Engineer: The target is adenine phosphoribosyltransferase from Frankia casuarinae: MTSIDDAPQRSAAHDAVAEVLRGHIRDIPDWPQPGVVFKDITPLLATPTAFGVVIGALADAARALGATTIAGIEARGFLLAAPVADRLGTGLVPIRKQGKLPGPTRSASYDLEYGAATIEIHADAVHDGDRVLLVDDVLATGGTAAAAHSLLAAGGGEVVGLAVLMELSFLPGRDRVAPLDVVSLLTI

The starting binder is a nanobody, numbered sequentially along its chain: QVQLQESGGGLVQAGGSLRLSCAASGSDYIFDSMGWYRQAPGKQRELVAHSLLDGRPTYADSVKGRFTISRDNAKNTVYLQMNSLKPEDTAVYYCNAKRLVIGAAYAAYWGQGTQVTVSS

Predicted structure:
Amino acid sequence: MTSIDDAPQRSAAHDAVAEVLRGHIRDIPDWPQPGVVFKDITPLLATPTAFGVVIGALADAARALGATTIAGIEARGFLLAAPVADRLGTGLVPIRKQGKLPGPTRSASYDLEYGAATIEIHADAVHDGDRVLLVDDVLATGGTAAAAHSLLAAGGGEVVGLAVLMELSFLPGRDRVAPLDVVSLLTI
Amino acid sequence: QVQLQESGGGLVQAGGSLRLSCAASGSDYIFDSMGWYRQAPGKQRELVAHSLLDGRPTYADSVKGRFTISRDNAKNTVYLQMNSLKPEDTAVYYCNAKRLVIGAAYAAYWGQGTQVTVSS
């Protein structure tokens, strides 16, 4: 049993959500290539009680950070951000890969191990006074989230945090997005 | 075929020291993390320490201040200096290496393990 001194970083409610995630995130072996394991969230999405618990936890994080709008990073971040926005009664900002949004856009690029990636939002997606929570399924290197932060800020929004289902602790993604508040429901 | 080979385990008196090594072969790349887990009889495997690519360490609370992890990326090798050993450190120590592929997909490799026994 951990001491009361551990309560500021973890709570019984946080541990309960982490257990729900462990029970509903499936390992897919050998994808996309031999020797690799993919962390698949589709069992979570397919289980109404587990999905509801997780969306509730993300919505609680949004409330605690004072978010007035939710931004989801494609593709799996959409599946989480949309129900969070609906539960809170906020709007939703889709963040998409280059070329997927029609009309005027704002873009930001970040480096990959091989090449670069570019993401976009609509030019009118955020306004001064918007308090934006970024939502995605995983925090890995932090490159996408850092680029998303820059995009939203350039459009006049204040990014108040990043909420993810999984944080990969073997990568320095949290440092990459610092000093942004990061809420991770499960650390791997 | 990535292979991890541990060495440096053995029997030591309480208060003593051991240095574990783990060399990786069969990869063209440097792993995003290399580290050590341990498993005592009847217990679940637990993280002891891991070192990120830039050398940043993470330690289990039970070993902080006593164990030091380091890595040599040129040799694709990770080390665990274990000082002030206690009988409760007795376990099989497993080397682990991880490499991100994309998003939520990563590779994880394990060594065969090396026994550390701390006598009282």
């Amino acid at each position: 049993m951990t001491s009361i001194d551990d309560a500021p970083q973890r709570s019984a409610a946080h541990d309960a959500v982490a257990e729900v995630l462990r029970g509903h995130i499936r390992d897919i072996p050998d994808w996309p290539q031999p020797g690799v394991v993919f962390k698949d969230i589709t069992p979570l999405l397919a289980t109404p009680t587990a999905f509801g618990v997780v969306i509730g936890a993300l919505a609680d994080a949004a409330r605690a950070l004072g978010a007035t709008t939710i931004a989801g990073i494609e593709a799996r971040g959409f599946l989480l951000a949309a129900p969070v926005a609906d539960r809170l009664g906020t709007g939703l900002v889709p963040i998409r890969k280059q070329g997927k949004l029609p009309g005027p856009t704002r873009s930001a690029s970040y480096d990959l191990e091989y090449g670069a990636a570019t993401i976009e939002i609509h030019a009118d997606a955020v306004h001064d006074g918007d308090r934006v929570l970024l939502v995605d399924d995983v925090l890995a290197t932090g490159g996408t989230a850092a680029a998303a932060h820059s995009l939203l800020a350039a459009g006049g929004g204040e990014v108040v945090g990043l909420a993810v289902l999984m944080e990969l602790s073997f990568l320095p993604g949290r440092d990459r997005v610092a000093p942004l508040d990061v809420v991770s429901l499960l650390t791997i | 075929q990535v292979q991890l080979q541990e060495s440096g385990g053995g029997l030591v008196q309480a208060g003593g020291s051991l240095r574990l090594s783990c060399a990786a072969s069969g990869s063209d790349y440097i792993f995003d993390s290399m580290g050590w887990y341990r498993q005592a009889p009847g217990k679940q495997r637990e993280l002891v320490a891991h070192s990120l690519l830039d050398g940043r360490p993470t330690y289990a609370d039970s070993v902080k201040g006593r164990f030091t992890i380091s890595r040599d990326n040129a040799k694709n090798t990770v080390y665990l200096q274990m000082n002030s050993l206690k009988p409760e450190d007795t376990a099989v120590y497993y080397c682990n290496a991880k490499r991100l592929v994309i998003g939520a997909a990563y590779a994880a490799y394990w060594g065969q393990g090396t026994q550390v026994t701390v006598s009282s």

Analyst: All structures and binding effects here are computed predictions, not measurements.

Engineer: Binder S33 rests on target F170, and binder A105 on target F38. What is the expected effect of S33Y with A105V?

Analyst: It is expected to diminish binding sharply. No reliable pose emerges. Larger side chains may crowd these aromatic contacts, but neither change can be blamed alone. The starting design remains the template.

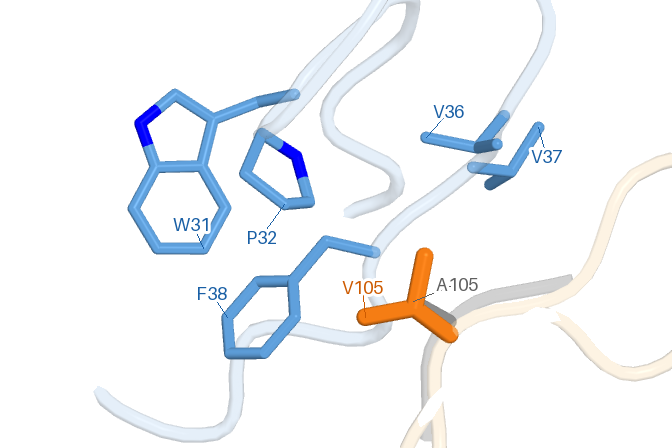
Binder A105V near target V36 and F38, with the old side chain gray, the new one orange and target residues blue. Here and below, any dashes link polar atoms that lie close in one sampled model; the text counts only contacts that most of the models share.

Engineer: Binder I102 grazes target P32, while binder A105 meets target F38. Should I102L with A105M be avoided?

Analyst: Yes, predicted binding drops. The leucine brushes target Y114 and the methionine covers target P32, V36 and F38, but the pose shifts and binder L100, V101 and A104 each lose a contact. Again, position 105 may have little room.

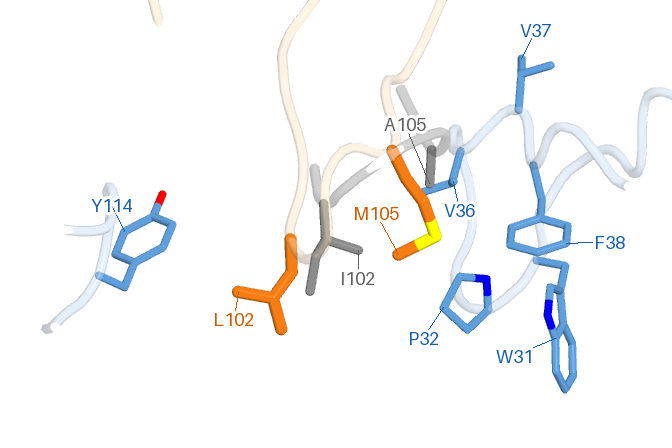
Binder A105M and I102L with target P32, V36, F38 and Y114.

Engineer: Binder L52 touches target F170 and P172. Binder Y106 lies against target K39, L168 and F170, with a backbone hydrogen bond to V37. Is binding lost with L52I and Y106W?

Analyst: No, it is predicted to improve, and this variant becomes the template. Both positions keep their contacts, while isoleucine adds target L171 and tryptophan reaches target I188. Fuller hydrophobic coverage probably helps, through either change or both.

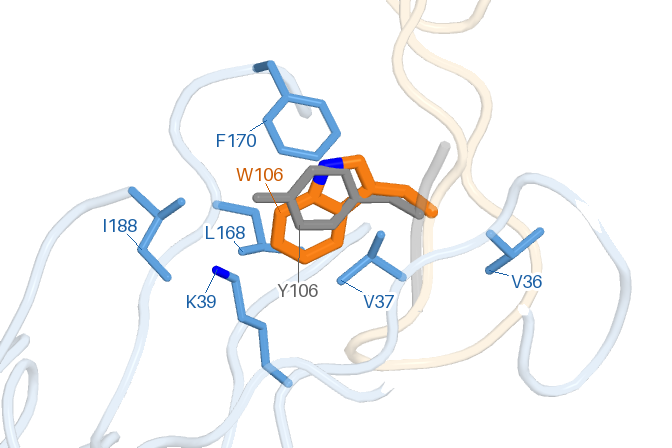
Binder Y106W among target V37, K39, L168, F170 and I188.

Engineer: Binder A104 touches target F38 and V138 and pairs backbones with K39. Binder A107 skims target G35 and V36. Does the A104H, A107G variant gain or lose affinity?

Analyst: It loses predicted affinity. Histidine adds hydrogen bonds to target R76 and D137, so the contacts don't explain the decline. Burying a bulky polar ring may be costly, or glycine may loosen the loop.

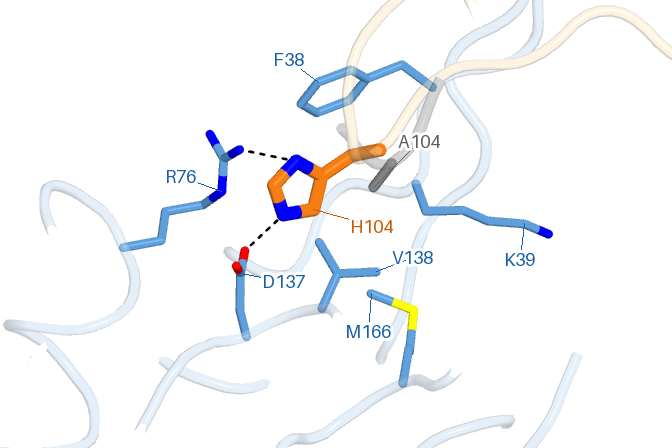
Binder A104H beside target F38, R76, D137 and V138.

Engineer: Binder I52 covers target F170, L171 and P172, and binder R56 forms a salt bridge with target D175. What should I expect from I52L with R56Y?

Analyst: Much weaker predicted binding. Leucine gives up target L171, and tyrosine finds no stable partner. Losing the charge pair probably compounds the reduced packing.

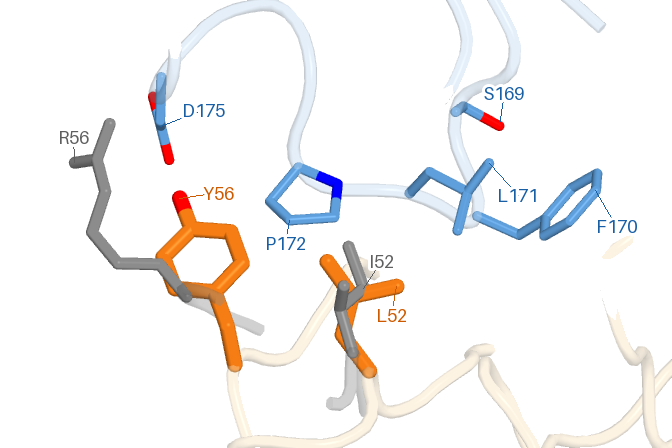
Binder I52L and R56Y with target F170, L171, P172 and D175.

Engineer: Binder H50 sits against target F170, and binder R56 pairs with target D175. Should I avoid H50Y with R56S?

Analyst: Yes, modelled binding falls. Tyrosine hydrogen-bonds to the backbone of target S169, but serine loses the salt bridge, and binder I52 slips off target L171. Both variants lacking the arginine decline, suggesting it matters, though neither isolates it.

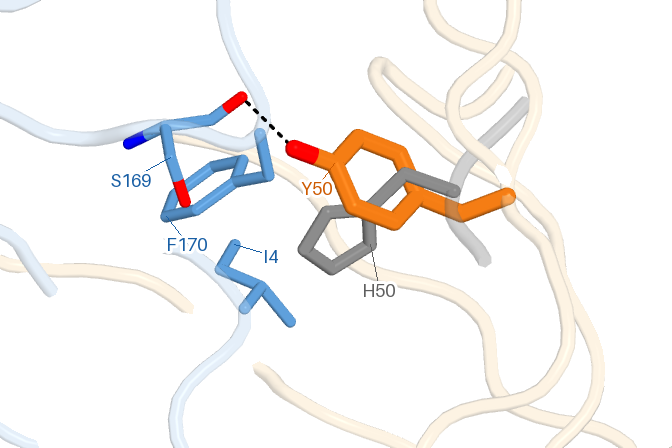
Binder H50Y next to target S169 and F170.

Engineer: Binder A104 contacts target F38, K39 and V138, while binder A107 hardly reaches target G35 and V36. Is binding lost with A104N and A107S?

Analyst: No, predicted binding is roughly preserved, and the template stays. Asparagine adds hydrogen bonds to target R76 and the K39 backbone but leaves V138, while serine settles against target V36. The gains may just offset the lost packing and the cost of shedding water.

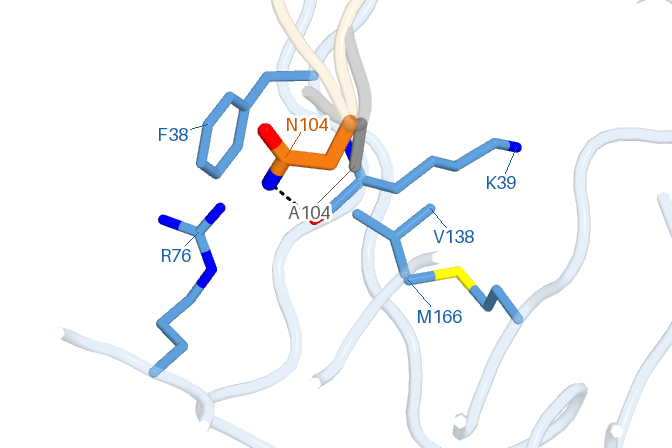
Binder A104N near target F38, K39, R76 and V138.

Engineer: Binder S33 and I52 both touch target F170, and the isoleucine also meets target L171 and P172. Tell me whether S33T with I52T gains or loses affinity.

Analyst: It loses a great deal of predicted affinity. Binder T33 adds a hydrogen bond to the backbone of target F170, but binder T52 retains only target P172. A smaller, polar residue at 52 likely covers this hydrophobic patch poorly, although S33T may contribute.

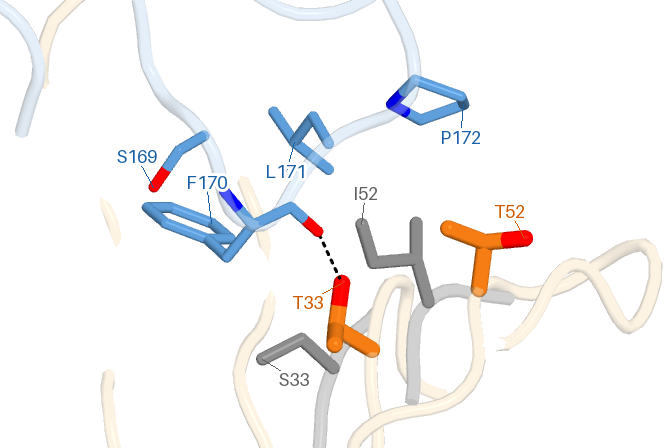
Binder I52T and S33T with target F170, L171 and P172.

Engineer: Binder L100 leans on target L171, and binder G103 grazes target V138, A140 and L168. What is the expected effect of L100K with G103A?

Analyst: Essentially none is expected, so neither change is kept. Lysine holds target L171 and adds T141, while alanine stays marginal. Lysine's hydrocarbon stem may stand in for leucine.

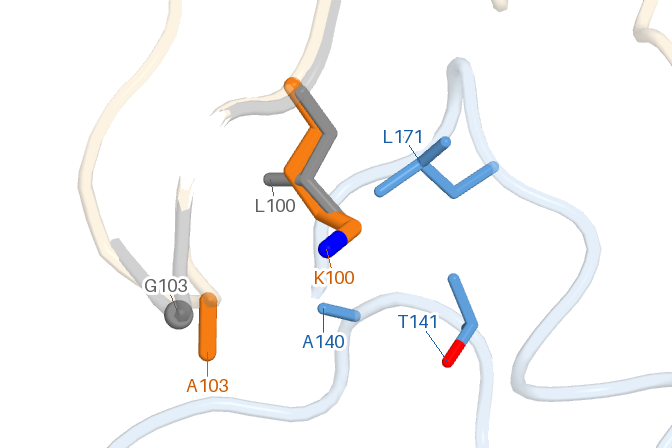
Binder L100K and G103A with target A140, T141 and L171.

Engineer: Binder D54 brushes target P172. Binder W106 spans target K39, L168, F170 and I188 and bonds to the V37 backbone. Should D54G with W106I be avoided?

Analyst: Yes, computed binding drops. Isoleucine keeps the backbone bond but loses target K39 and I188, while glycine remains peripheral. The missing broad ring is the likelier cause.

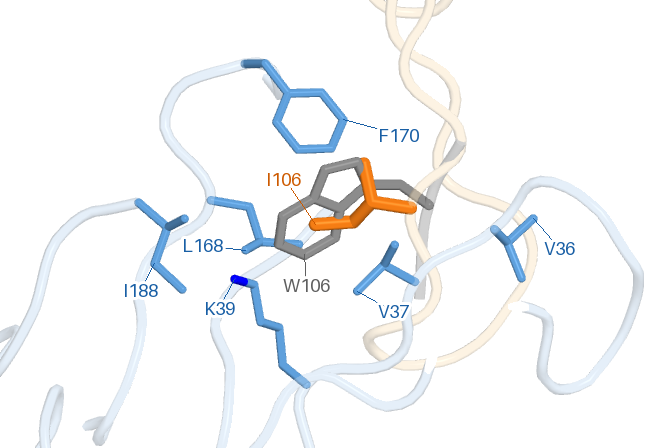
Binder W106I among target K39, L168, F170 and I188.

Engineer: Binder T58 has no lasting target contact, and binder G103 only skims target V138, A140 and L168. Is binding lost with T58K and G103P?

Analyst: No, the prediction is a gain, and both changes join the template. Lysine hydrogen-bonds to the backbone of target S169. Proline makes little contact itself, but binder I102 now meets target F38. The new bond, a stiffer loop or both could be responsible.

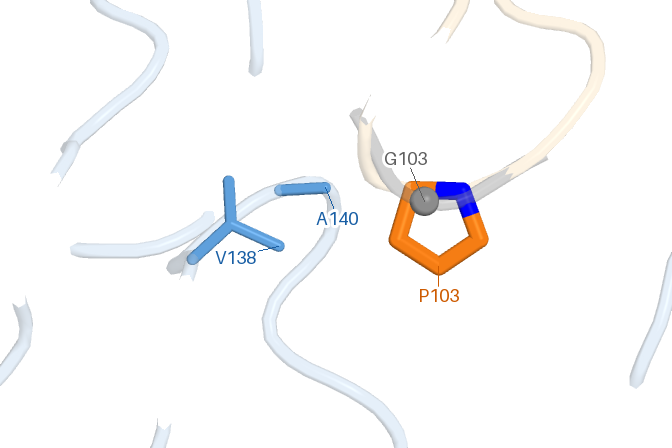
Binder G103P near target V138 and A140.

Engineer: Binder D54 lightly touches target P172, and binder Y59 has no consistent target partner. Does the D54P, Y59V variant gain or lose affinity?

Analyst: It loses modelled affinity. Proline presses against target P172 and valine stays unengaged, but the salt bridge from binder R56 to target D175 disappears. The changes may reshape the loop carrying that arginine.

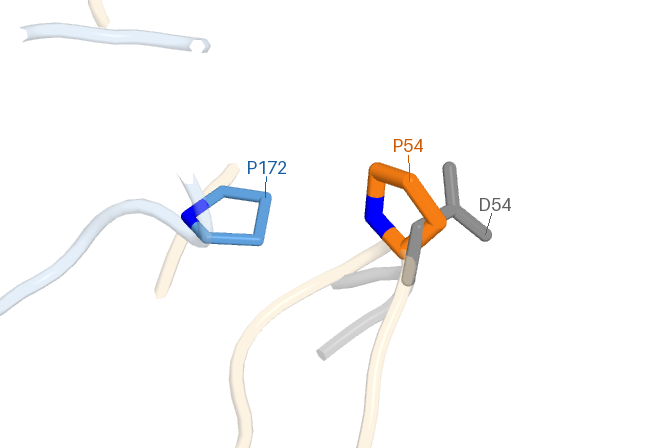
Binder D54P beside target P172.

Engineer: Binder H50 touches target F170, while binder A104 touches target F38 and pairs backbones with K39. What effect is expected from H50M with A104S?

Analyst: It is expected to enhance binding, making this the new template. Those contacts persist, and serine adds a hydrogen bond to target R76. Histidine and asparagine also reach that arginine in variants that don't improve, so the benefit may come from serine's compactness or methionine's fit against target F170.

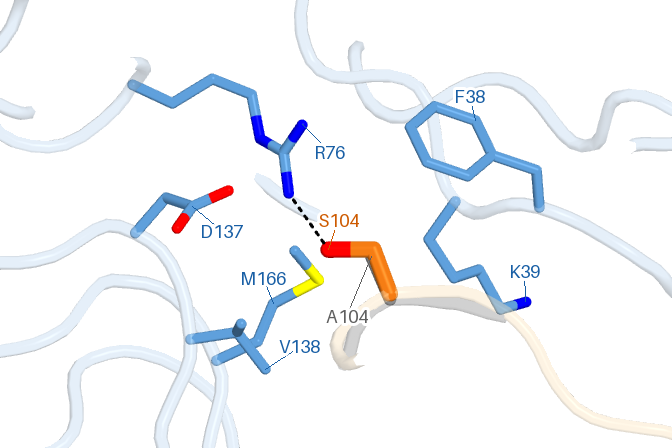
Binder A104S with target F38, K39 and R76.

Engineer: Binder L53 grazes target P172, and binder P103 grazes target V138, A140 and L168. Should L53V with P103K be avoided?

Analyst: Not necessarily; it's predicted to be about neutral, and the template stands. Valine remains marginal. Lysine touches target V138 and forms salt bridges with target D136 and D137, but approaches the positive target R76. Repulsion or lost rigidity may cancel the attraction.

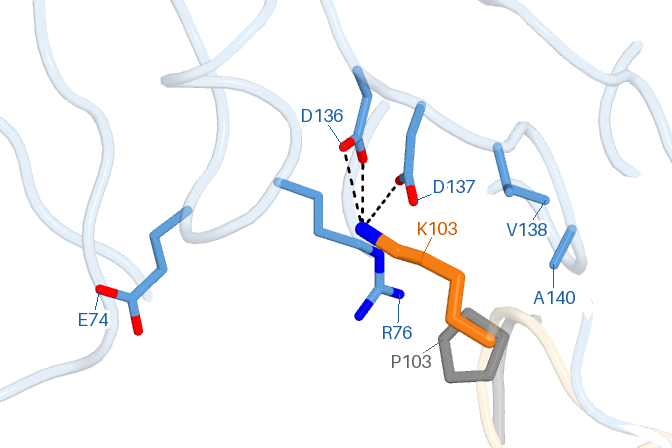
Binder P103K among target R76, D136, D137 and V138.

Engineer: Binder D54 just reaches target P172, and binder R99 forms a salt bridge with target E113. Is binding lost with D54F and R99D?

Analyst: Yes, predicted binding declines steeply. Phenylalanine gains no real contact, and aspartate loses the bridge. Reversing the charge facing target E113 is the likely cause, though every variant replacing binder D54 also fares worse.

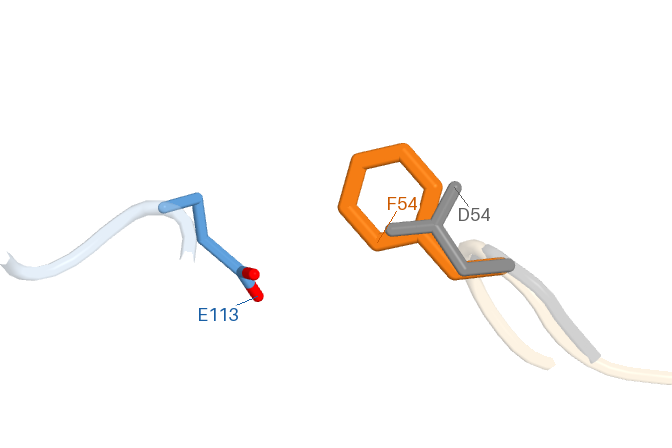
Binder D54F, with target E113 also drawn.

Engineer: Which design is best overall?

Analyst: The template carrying H50M, L52I, T58K, G103P, A104S and Y106W has a confidently modelled interface and far better predicted binding than the start: QVQLQESGGGLVQAGGSLRLSCAASGSDYIFDSMGWYRQAPGKQRELVAMSILDGRPKYADSVKGRFTISRDNAKNTVYLQMNSLKPEDTAVYYCNAKRLVIPSAWAAYWGQGTQVTVSS

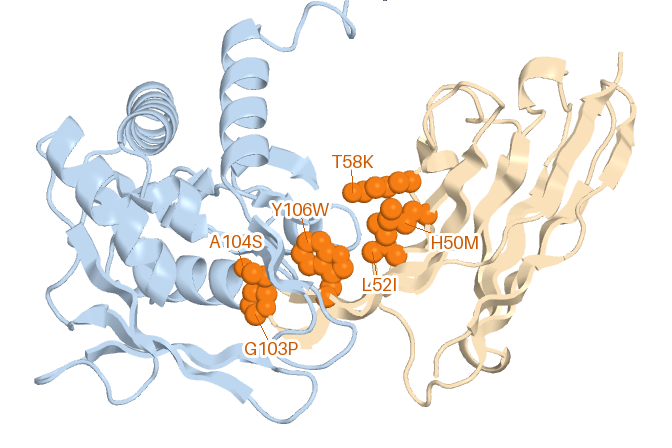
The final complex, with the target pale blue, the binder pale orange and side chains that differ from the start as orange spheres.

Engineer: What does this target want from a binder?

Analyst: The predictions favor hydrophobic coverage of target F170, L171 and P172, with binder M50 and I52 supported by D32, S33, K98 and L100. They favor a broad aromatic at binder 106, reaching target L168 and I188. Binder 104 and 106 pair backbones with target K39 and V37, and small residues at binder 104 and 105 appear to suit target F38. Hydrophobic binder V101 and I102 cover target P32.

Around that core, the predictions favor positive side chains: binder R56 for target D175, binder R99 for target E113, and binder K58 for the backbone of target S169. They disfavor breaking those salt bridges, enlarging binder 105, shrinking 106 or making 52 polar, and extra hydrogen bonds alone promise no gain. Because the changes come in pairs, each single-position preference remains an inference.